The target is bacterial pyridoxine/pyridoxamine 5'-phosphate oxidase.

Target sequence: MSNDIFNQYGNDPITLFQTWYDEAAAQEPNDPEAICLATADKNGRPSARMVLLKECSPRGFKFHSNAHSHKGQDILDNPQVSFCLYWKSTRKQIRVSGTVQSVSSDESDAYFATRPRARAIGAWASQQSQGFDHEDDLAKAVAFYEDKFKDVDVIPRPDYWQGFLIVPDSIEFWIGNKDRLHTRFIYHRENTDIAAEDCWQARWLYP

Starting minibinder: MSDRPLTLREFVVEISDRDFRIRNLIRKLIRMGGSNSEEARETREELRNVIASMERLLRRLRASLARQ

Computed backbone of the complex, before any changes:
């Protein structure tokens, strides 16, 4: 039983994540939602990159990406992912492991429709200038799509722009202490079905 | 966009998504200190869009409760 950790930090690590996130967001100079996402191909070769966290809810963590990117290909071949983030201002680290799945087209469309127009245009233009040789190639692509969509009120989502949901089965919390040993504890669950009652278990870890 | 009825658990997820976004957008505006930069205008535009989306969601929730 995880009673001591639950008494101090609660029984829901996603709620704890949000608490630490809100504390960090008040103190970080920018991008408290930046996470280092690790993926692996079918053979287990790892790859990592920064993405921006777009959702933290009872179902897990969401980010958006081009489905044709390296990370998108890894996810198709191997849905096992991990991410790490560290907030220097609070000396806190969080490590998450779980599986990733695409969200529905309807969900991705609904999210895309709330983006500012300039960013919706950017999503179209970015696909066209994946590896550009000349700085003005991006500007030309932006101008092209601005013209293409000039009479369109709600810009449609490009099919490669998708939401990806990370469903956590493990969340580790780490606190760096200047005057004491570092604090580490981990929440783990075997059943990730959001409809089931919370079944997180927690334990302390040595620093 | 699908208009099928949401379950209460789905409402929790949809509300949580918009809550996370709204709070982050407000924090960005606070850091910008009333700026009229392009980034600030885009942030305000997104915030207005998410607010409208939350309003629609809450109307759907109210309707769902009325059917009980």
């Amino acid at each position: 039983m995880s009673n001591d950790i639950f008494n101090q930090y609660g029984n829901d690590p996603i709620t704890l994540f949000q608490t630490w996130y809100d504390e960090a967001a008040a103190q970080e100079p920018n991008d408290p939602e930046a996470i280092c996402l690790a993926t692996a191909d079918k053979n287990g070769r790892p790859s990592a990159r920064m993405v921006l966290l777009k959702e933290c809810s009872p179902r897990g963590f969401k980010f958006h990406s081009n489905a044709h990117s390296h990370k998108g290909q890894d996810i198709l071949d191997n849905p096992q992912v991990s991410f790490c983030l560290y907030w220097k201002s609070t000396r806190k680290q969080i490590r998450v492991s779980g599986t990733v799945q695409s969200v529905s087209s309807d969900e991705s469309d609904a999210y895309f429709a709330t983006r500012p127009r300039a960013r919706a245009i950017g999503a179209w233009a970015s696909q066209q200038s994946q590896g550009f040789d000349h700085e003005d190639d991006l500007a030309k692509a932006v101008a092209f799509y601005e013209d293409k969509f000039k009479d369109v009120d709600v810009i449609p989502r490009p099919d490669y722009w998708q939401g990806f949901l990370i469903v956590p089965d493990s969340i580790e919390f780490w606190i760096g202490n200047k005057d004491r040993l570092h604090t580490r504890f981990i929440y783990h669950r075997e059943n990730t079905d959001i409809a089931a009652e919370d079944c997180w278990q927690a334990r302390w870890l040595y620093p | 966009m699908s208009d099928r009825p949401l379950t209460l658990r789905e409402f929790v997820v949809e509300i949580s998504d918009r809550d996370f976004r709204i709070r982050n957008l407000i924090r960005k505006l606070i850091r910008m200190g009333g700026s009229n930069s392009e980034e600030a205008r885009e942030t305000r535009e997104e915030l207005r869009n998410v607010i409208a989306s939350m309003e629609r969601l809450l109307r759907r929730l109210r309707a769902s409760l009325a059917r009980q």

Every structure and outcome here comes from computational prediction, and no affinity has been measured.

We begin with four changes to the binder, N24→D, R27→Y, E42→V and E45→M, and predicted affinity increases. On the binder's first helix, D24 keeps a hydrogen bond to target Y21, while Y27 gives up a salt bridge to target D22 but still rests against A25. On the second helix, V42 and M45 lose polar links to target R119 and the R117 backbone, and both stay against P116. Nonpolar side chains may suit that proline's ring, though no single change can take the credit. All four are carried forward.

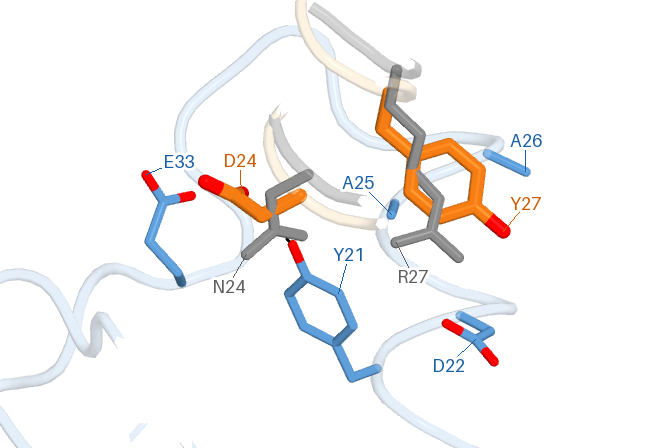
R27→Y and N24→D, with old side chains in gray, new ones in orange, and target Y21, D22, A25, A26 and E33 in blue. Each close-up shows one of several predicted models, with close polar atoms joined by dashes; the text counts only contacts that most of the models share.

The next step combines D17→H, D19→H, R21→K and E46→Y, and the modelled interface deteriorates sharply. In the best design so far, binder D17 hydrogen-bonds to the backbone of target C56, and binder R21 to target Y111 and T114. Disturbing those bonds is a plausible cause, but the variant cannot be placed reliably on the target, so its own contacts are unknown.

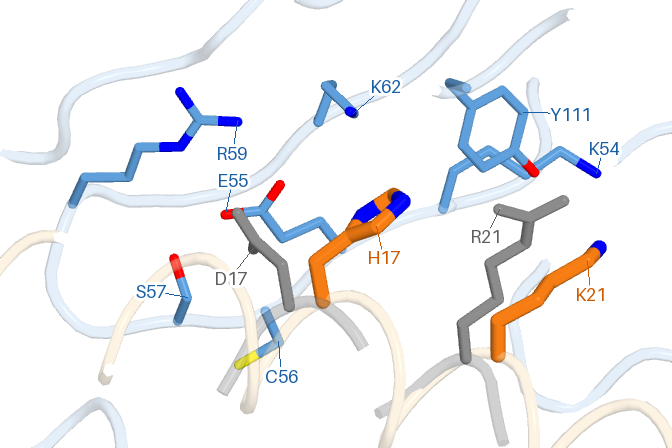
D17→H and R21→K, with target E55, C56, R59, K62 and Y111.

With F20→W and A63→E, predicted affinity decreases greatly. Binder position 63 makes no lasting contact either way, which points to position 20. There, phenylalanine lies against target Y21 and the stretch from L53 to C56. Tryptophan keeps those neighbours and also reaches Q18, but binder V12 loses its contact with target P58. The larger ring may nudge the helix out of place, so reaching more of the target locally need not help overall.

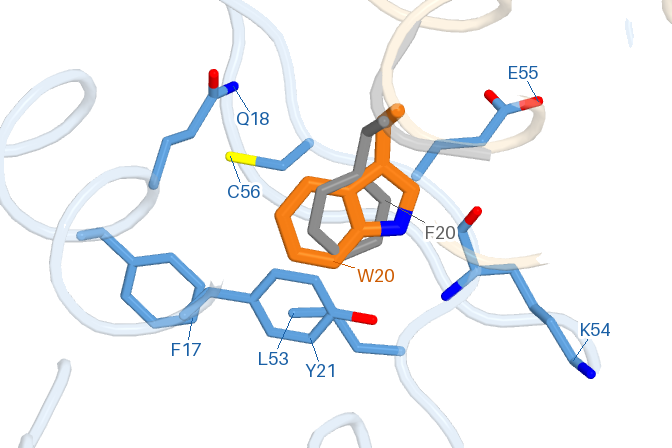
F20→W among target F17, Q18, Y21 and L53 to C56.

Now take D19→A and N49→Q: the modelled interface deteriorates. Binder D19 only grazes target Q18, whereas binder N49 hydrogen-bonds to the backbone of target T114. Glutamine still touches T114 but loses that bond, and binder M45 comes away from target P116. The same amide on a longer side chain may overshoot its partner.

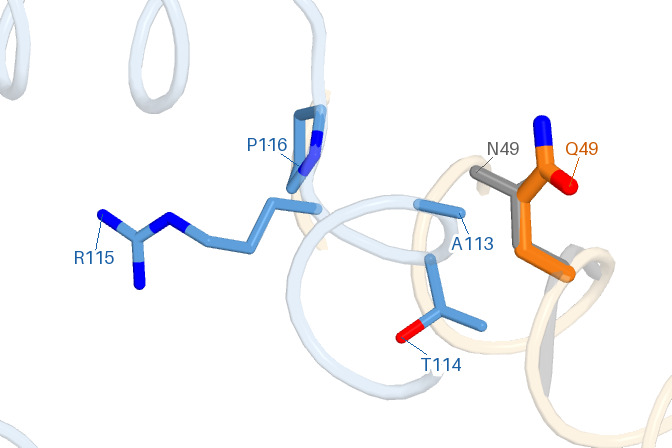
N49→Q beside target A113, T114, R115 and P116.

Predicted affinity decreases steeply when R9→K, E39→D, E46→R and V50→R are made together. No dependable bound arrangement emerges, so we reason from the old contacts. Binder E39 pairs with target R119, and binder E46 and V50 sit by target P116 and T114. Shortening the acid and adding arginines near this arginine-rich stretch could turn attraction into repulsion. Binder R9's salt bridge to target E197 is also at risk.

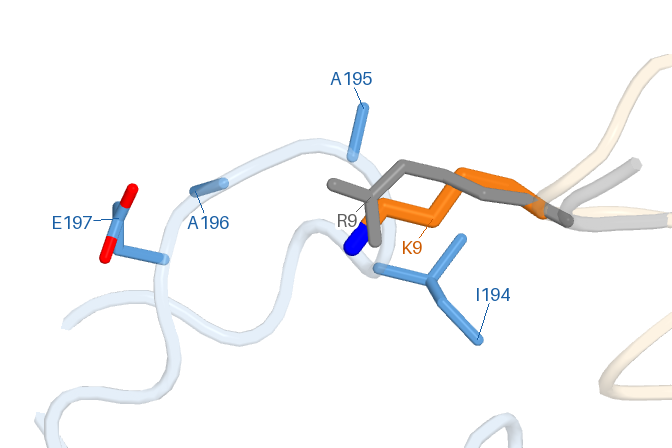
R9→K near target I194, A195, A196 and E197.

Pairing R23→Y with V42→F makes the modelled interface deteriorate severely, leaving the binder's position uncertain. Binder R23 hydrogen-bonds to target Q18 and forms a salt bridge with D22, a charge pairing that tyrosine cannot supply. Phenylalanine may also be too bulky where valine fits against target P116 and R119.

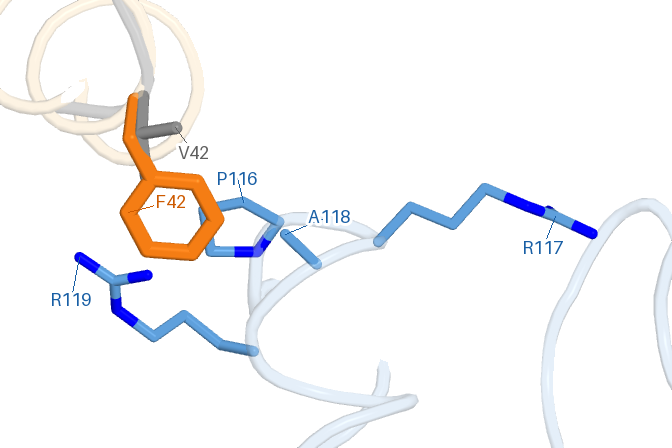
V42→F, with the variant superimposed on the earlier design's pose, beside target P116 to R119.

The following step makes R9→I, R23→Y, Y27→V and E39→W, and there is a large decrease in predicted affinity. Binder R9, R23 and E39 form salt bridges with target E197, D22 and R119, respectively, and all their replacements are uncharged. The model offers no trustworthy new contacts, but losing complementary charges on both helices is a likely contributor.

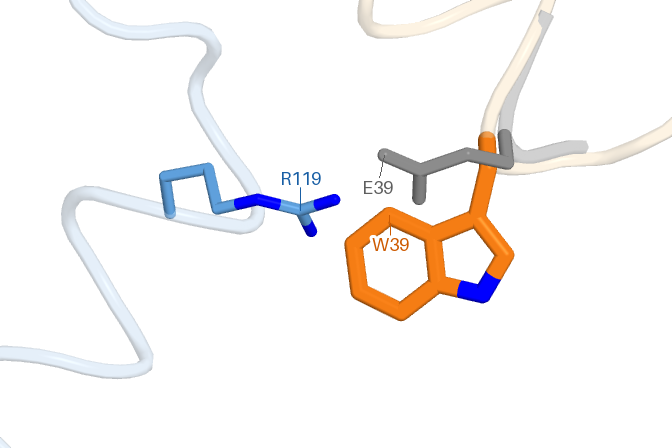
E39→W, overlaid on the earlier design's pose, with target R119.

After D19→E and R21→M, the modelled interface deteriorates badly, with no settled placement. The first change lengthens an acid at the fringe, near target Q18. The second removes the guanidinium group that hydrogen-bonds to target Y111 and T114. Methionine is long but cannot donate those bonds, making it the stronger suspect.

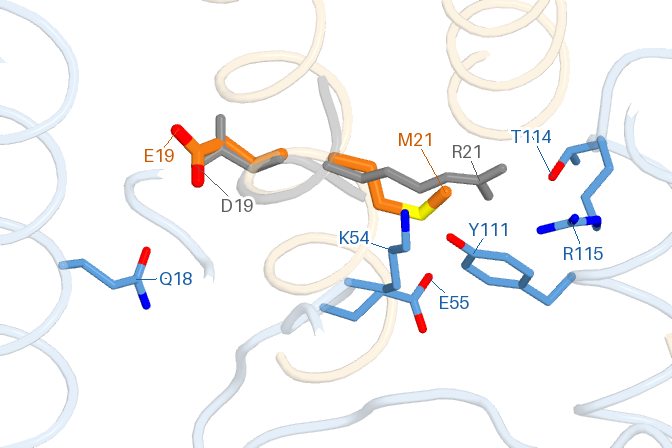
R21→M and D19→E, laid onto the earlier design's pose, with target Q18, E55, Y111 and T114.

Next come R23→F and M45→V, and predicted affinity decreases sharply. Phenylalanine can reproduce neither of the arginine's polar links to target Q18 and D22. Valine, shorter than methionine and less comfortable in a helix, may fall short of target P116. Both explanations are inferences, since the complex is too uncertain to read.

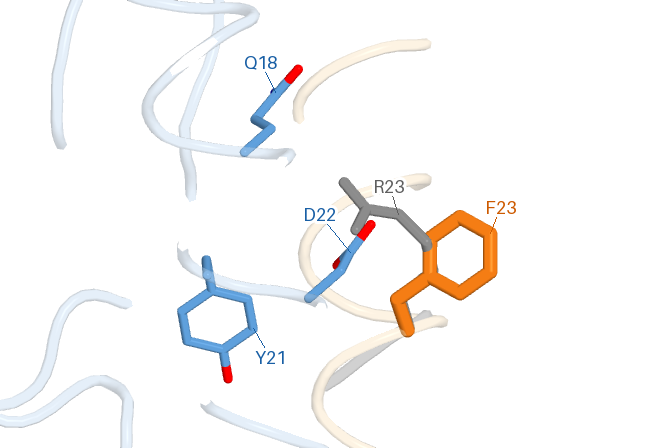
R23→F with target Q18, Y21 and D22.

The modelled interface deteriorates greatly under F20→E and E39→D, and the binder finds no clear seat. Glutamate puts a charge where a nonpolar ring lay between target Y21 and the strand carrying E55. Burying an acid beside another acid is probably costly, and the shorter binder D39 may also struggle to reach target R119.

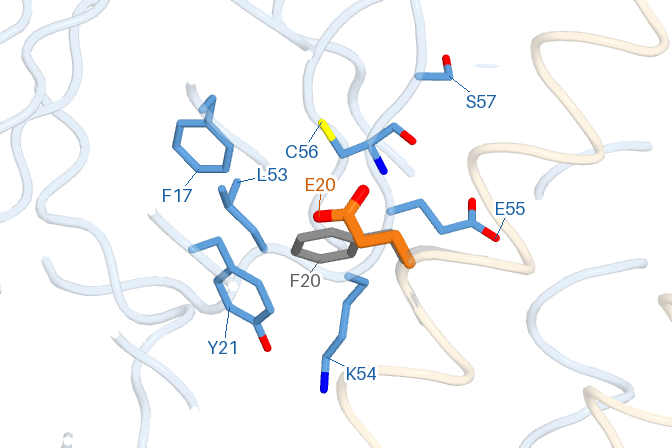
F20→E, superimposed on the earlier design's pose, among target F17, Y21 and L53 to S57.

For R31→M with N49→H, predicted affinity decreases by a wide margin. Both original side chains hydrogen-bond to the target's backbone, binder R31 at target A25 and binder N49 at target T114. Methionine has no side-chain donor, and histidine presents its donor with a different geometry. Both bonds may therefore be lost, though there is no reliable structure to check.

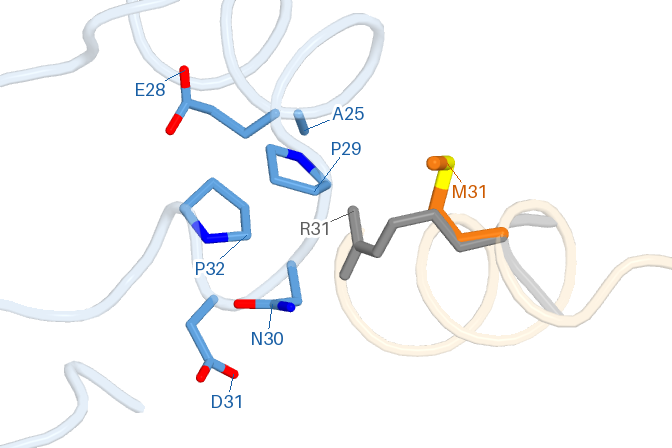
R31→M, overlaid on the earlier design's pose, with target A25 and E28 to P32.

Another step brings R9→D, D17→N, D19→S and R21→H, and the modelled interface deteriorates severely, again without a credible placement. Binder position 9 now carries the same charge as its former partner, target E197. Histidine at binder position 21 probably lacks arginine's reach toward target Y111 and T114. The separate costs of these changes cannot be untangled.

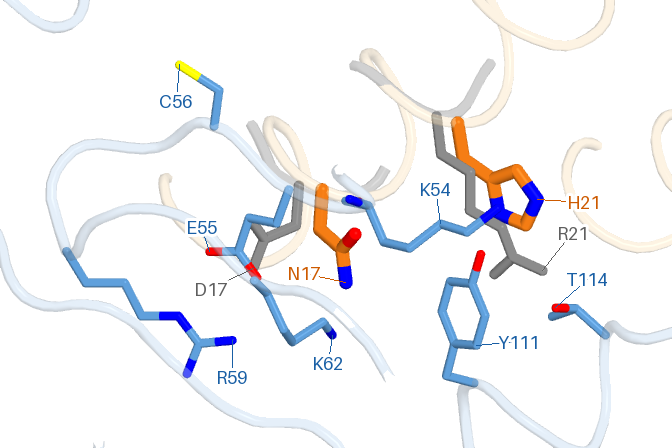
D17→N and R21→H, with target E55, C56, R59, K62, Y111 and T114.

With K28→G and N49→I, predicted affinity decreases. Glycine removes a salt bridge to target E33 and tends to loosen a helix. Isoleucine stays against target T114 but cannot hydrogen-bond to its backbone. This echoes the glutamine variant, and suggests that touching T114 is worth less than bonding to it.

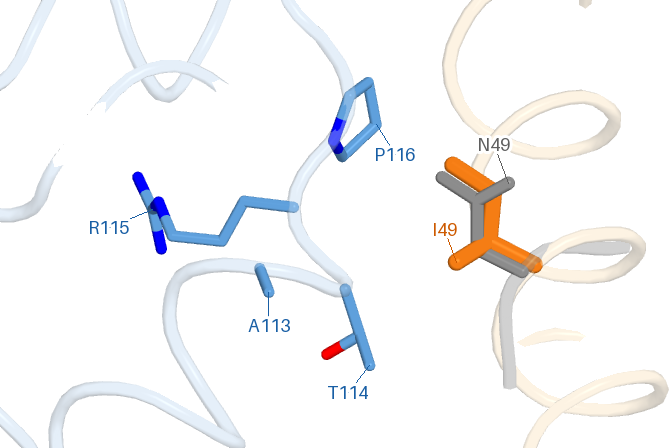
N49→I beside target A113 to P116.

Combining R9→P, S16→H, R23→H and N49→S, we see the modelled interface deteriorate steeply, until no position for the binder is convincing. Proline may distort the first helix, and histidine may crowd target S57, where a small serine sat. The other changes endanger the polar links to target Q18, D22 and T114.

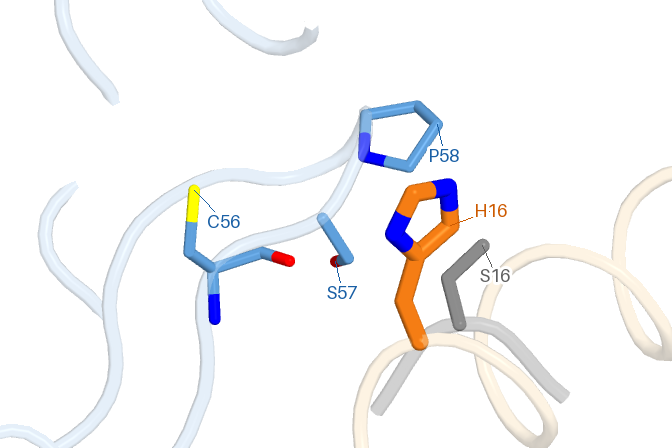
S16→H with target C56, S57 and P58.

F20→L and V42→Y bring a large decrease in predicted affinity. Leucine is nonpolar, but lacks the flat ring that lay against target Y21 and the neighbouring strand. Tyrosine, like phenylalanine earlier, adds bulk by target P116 and R119. With the bound arrangement unresolved, either change or both could be responsible.

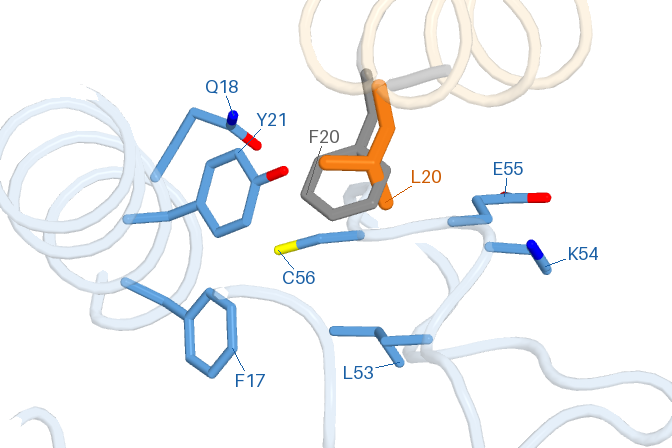
F20→L among target F17, Q18, Y21 and L53 to C56.

When V12→Y accompanies R21→K, the modelled interface deteriorates sharply and yields no dependable contacts. Tyrosine may be too large for valine's place against target P58. Lysine keeps the positive charge, but lacks the broad, flat group with which arginine engages target Y111 and T114, so charge alone may not be enough there.

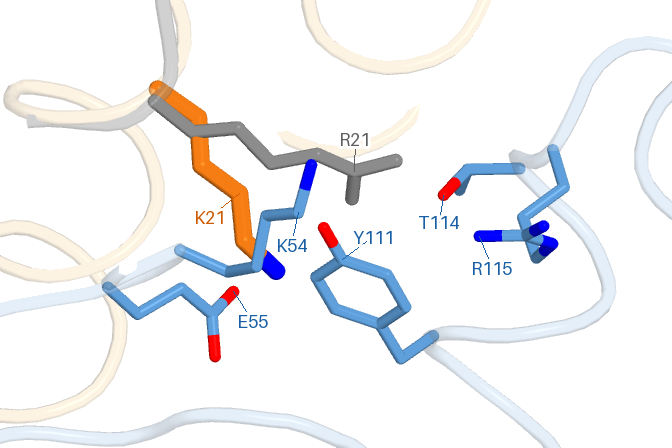
R21→K, laid onto the earlier design's pose, with target K54, E55, Y111, T114 and R115.

Now consider D24→R and M45→E: predicted affinity increases. Binder D24 hydrogen-bonds to target Y21 but sits close to the like charge of E33. Arginine instead lies against target E33 and K54, and hydrogen-bonds to the K54 backbone and to Y111. Binder E45, the starting residue, regains its bond to the backbone of target R117 while still touching P116. These gains appear to outweigh the costs: the bond to Y21 goes, R24 is near the positive charge of K54, binder F20 loses target L53, and binder K28 loses its salt bridge to target E33. Both changes are kept.

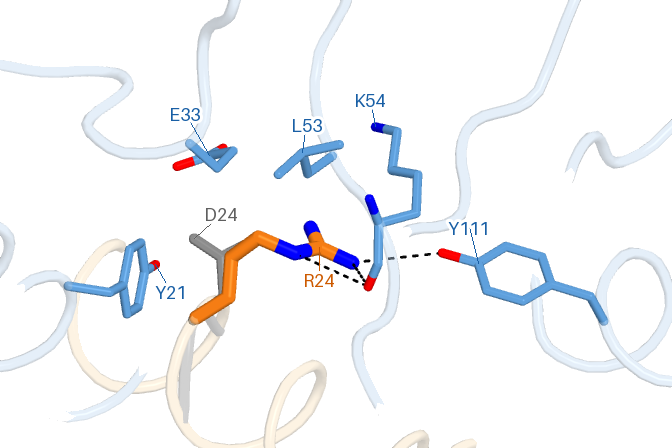
D24→R with target Y21, E33, L53, K54 and Y111.

That step gives the best design overall: MSDRPLTLREFVVEISDRDFRIRRLIYKLIRMGGSNSEEARVTREELRNVIASMERLLRRLRASLARQ

It differs from the start by N24→R, R27→Y and E42→V. Its predicted affinity is far higher, and its interface is modelled with confidence.

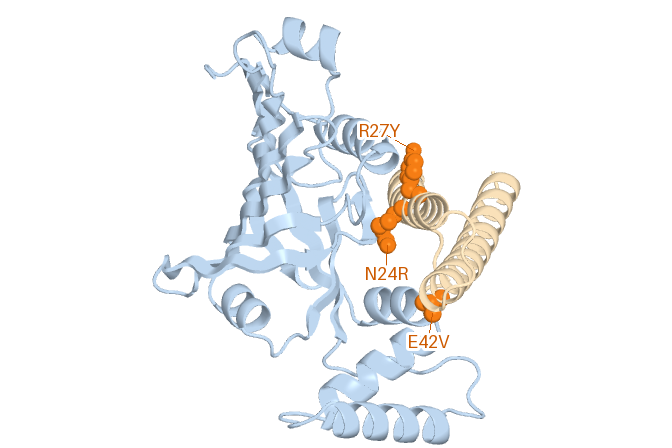
The whole final complex, with the target in pale blue, the binder in pale orange and the side chains that differ from the start as orange spheres.

So what does this target want? The predictions favor a first helix with phenylalanine at binder position 20, set against target Y21 and K54 to C56. Around it they favor arginines: binder R21 for target Y111 and T114, binder R23 for target Q18 and D22, and binder R24 for the target's K54 backbone and Y111. Binder D17 bonds to the backbone of target C56 and, in the final model, pairs with R59 and K62. Compact side chains at binder positions 12 and 16 fit against target P58 and S57, while binder Y27 and R31 cover the region around target A25.

On the second helix, the predictions favor side chains matched to the target's stretch from T114 to R119. That means glutamate at binder position 39 for target R119, a modest valine at 42 against P116, and glutamate at 45 and asparagine at 49 for hydrogen bonds to the target's backbone.

They disfavor variants that swap binder F20 for a larger, aliphatic or charged residue, replace R9, R21, R23 or N49, put rings at positions 12, 16 or 42, or add positive charge at 46 and 50. Because every step combines changes, these preferences remain inferences, best supported where several variants at one position agree.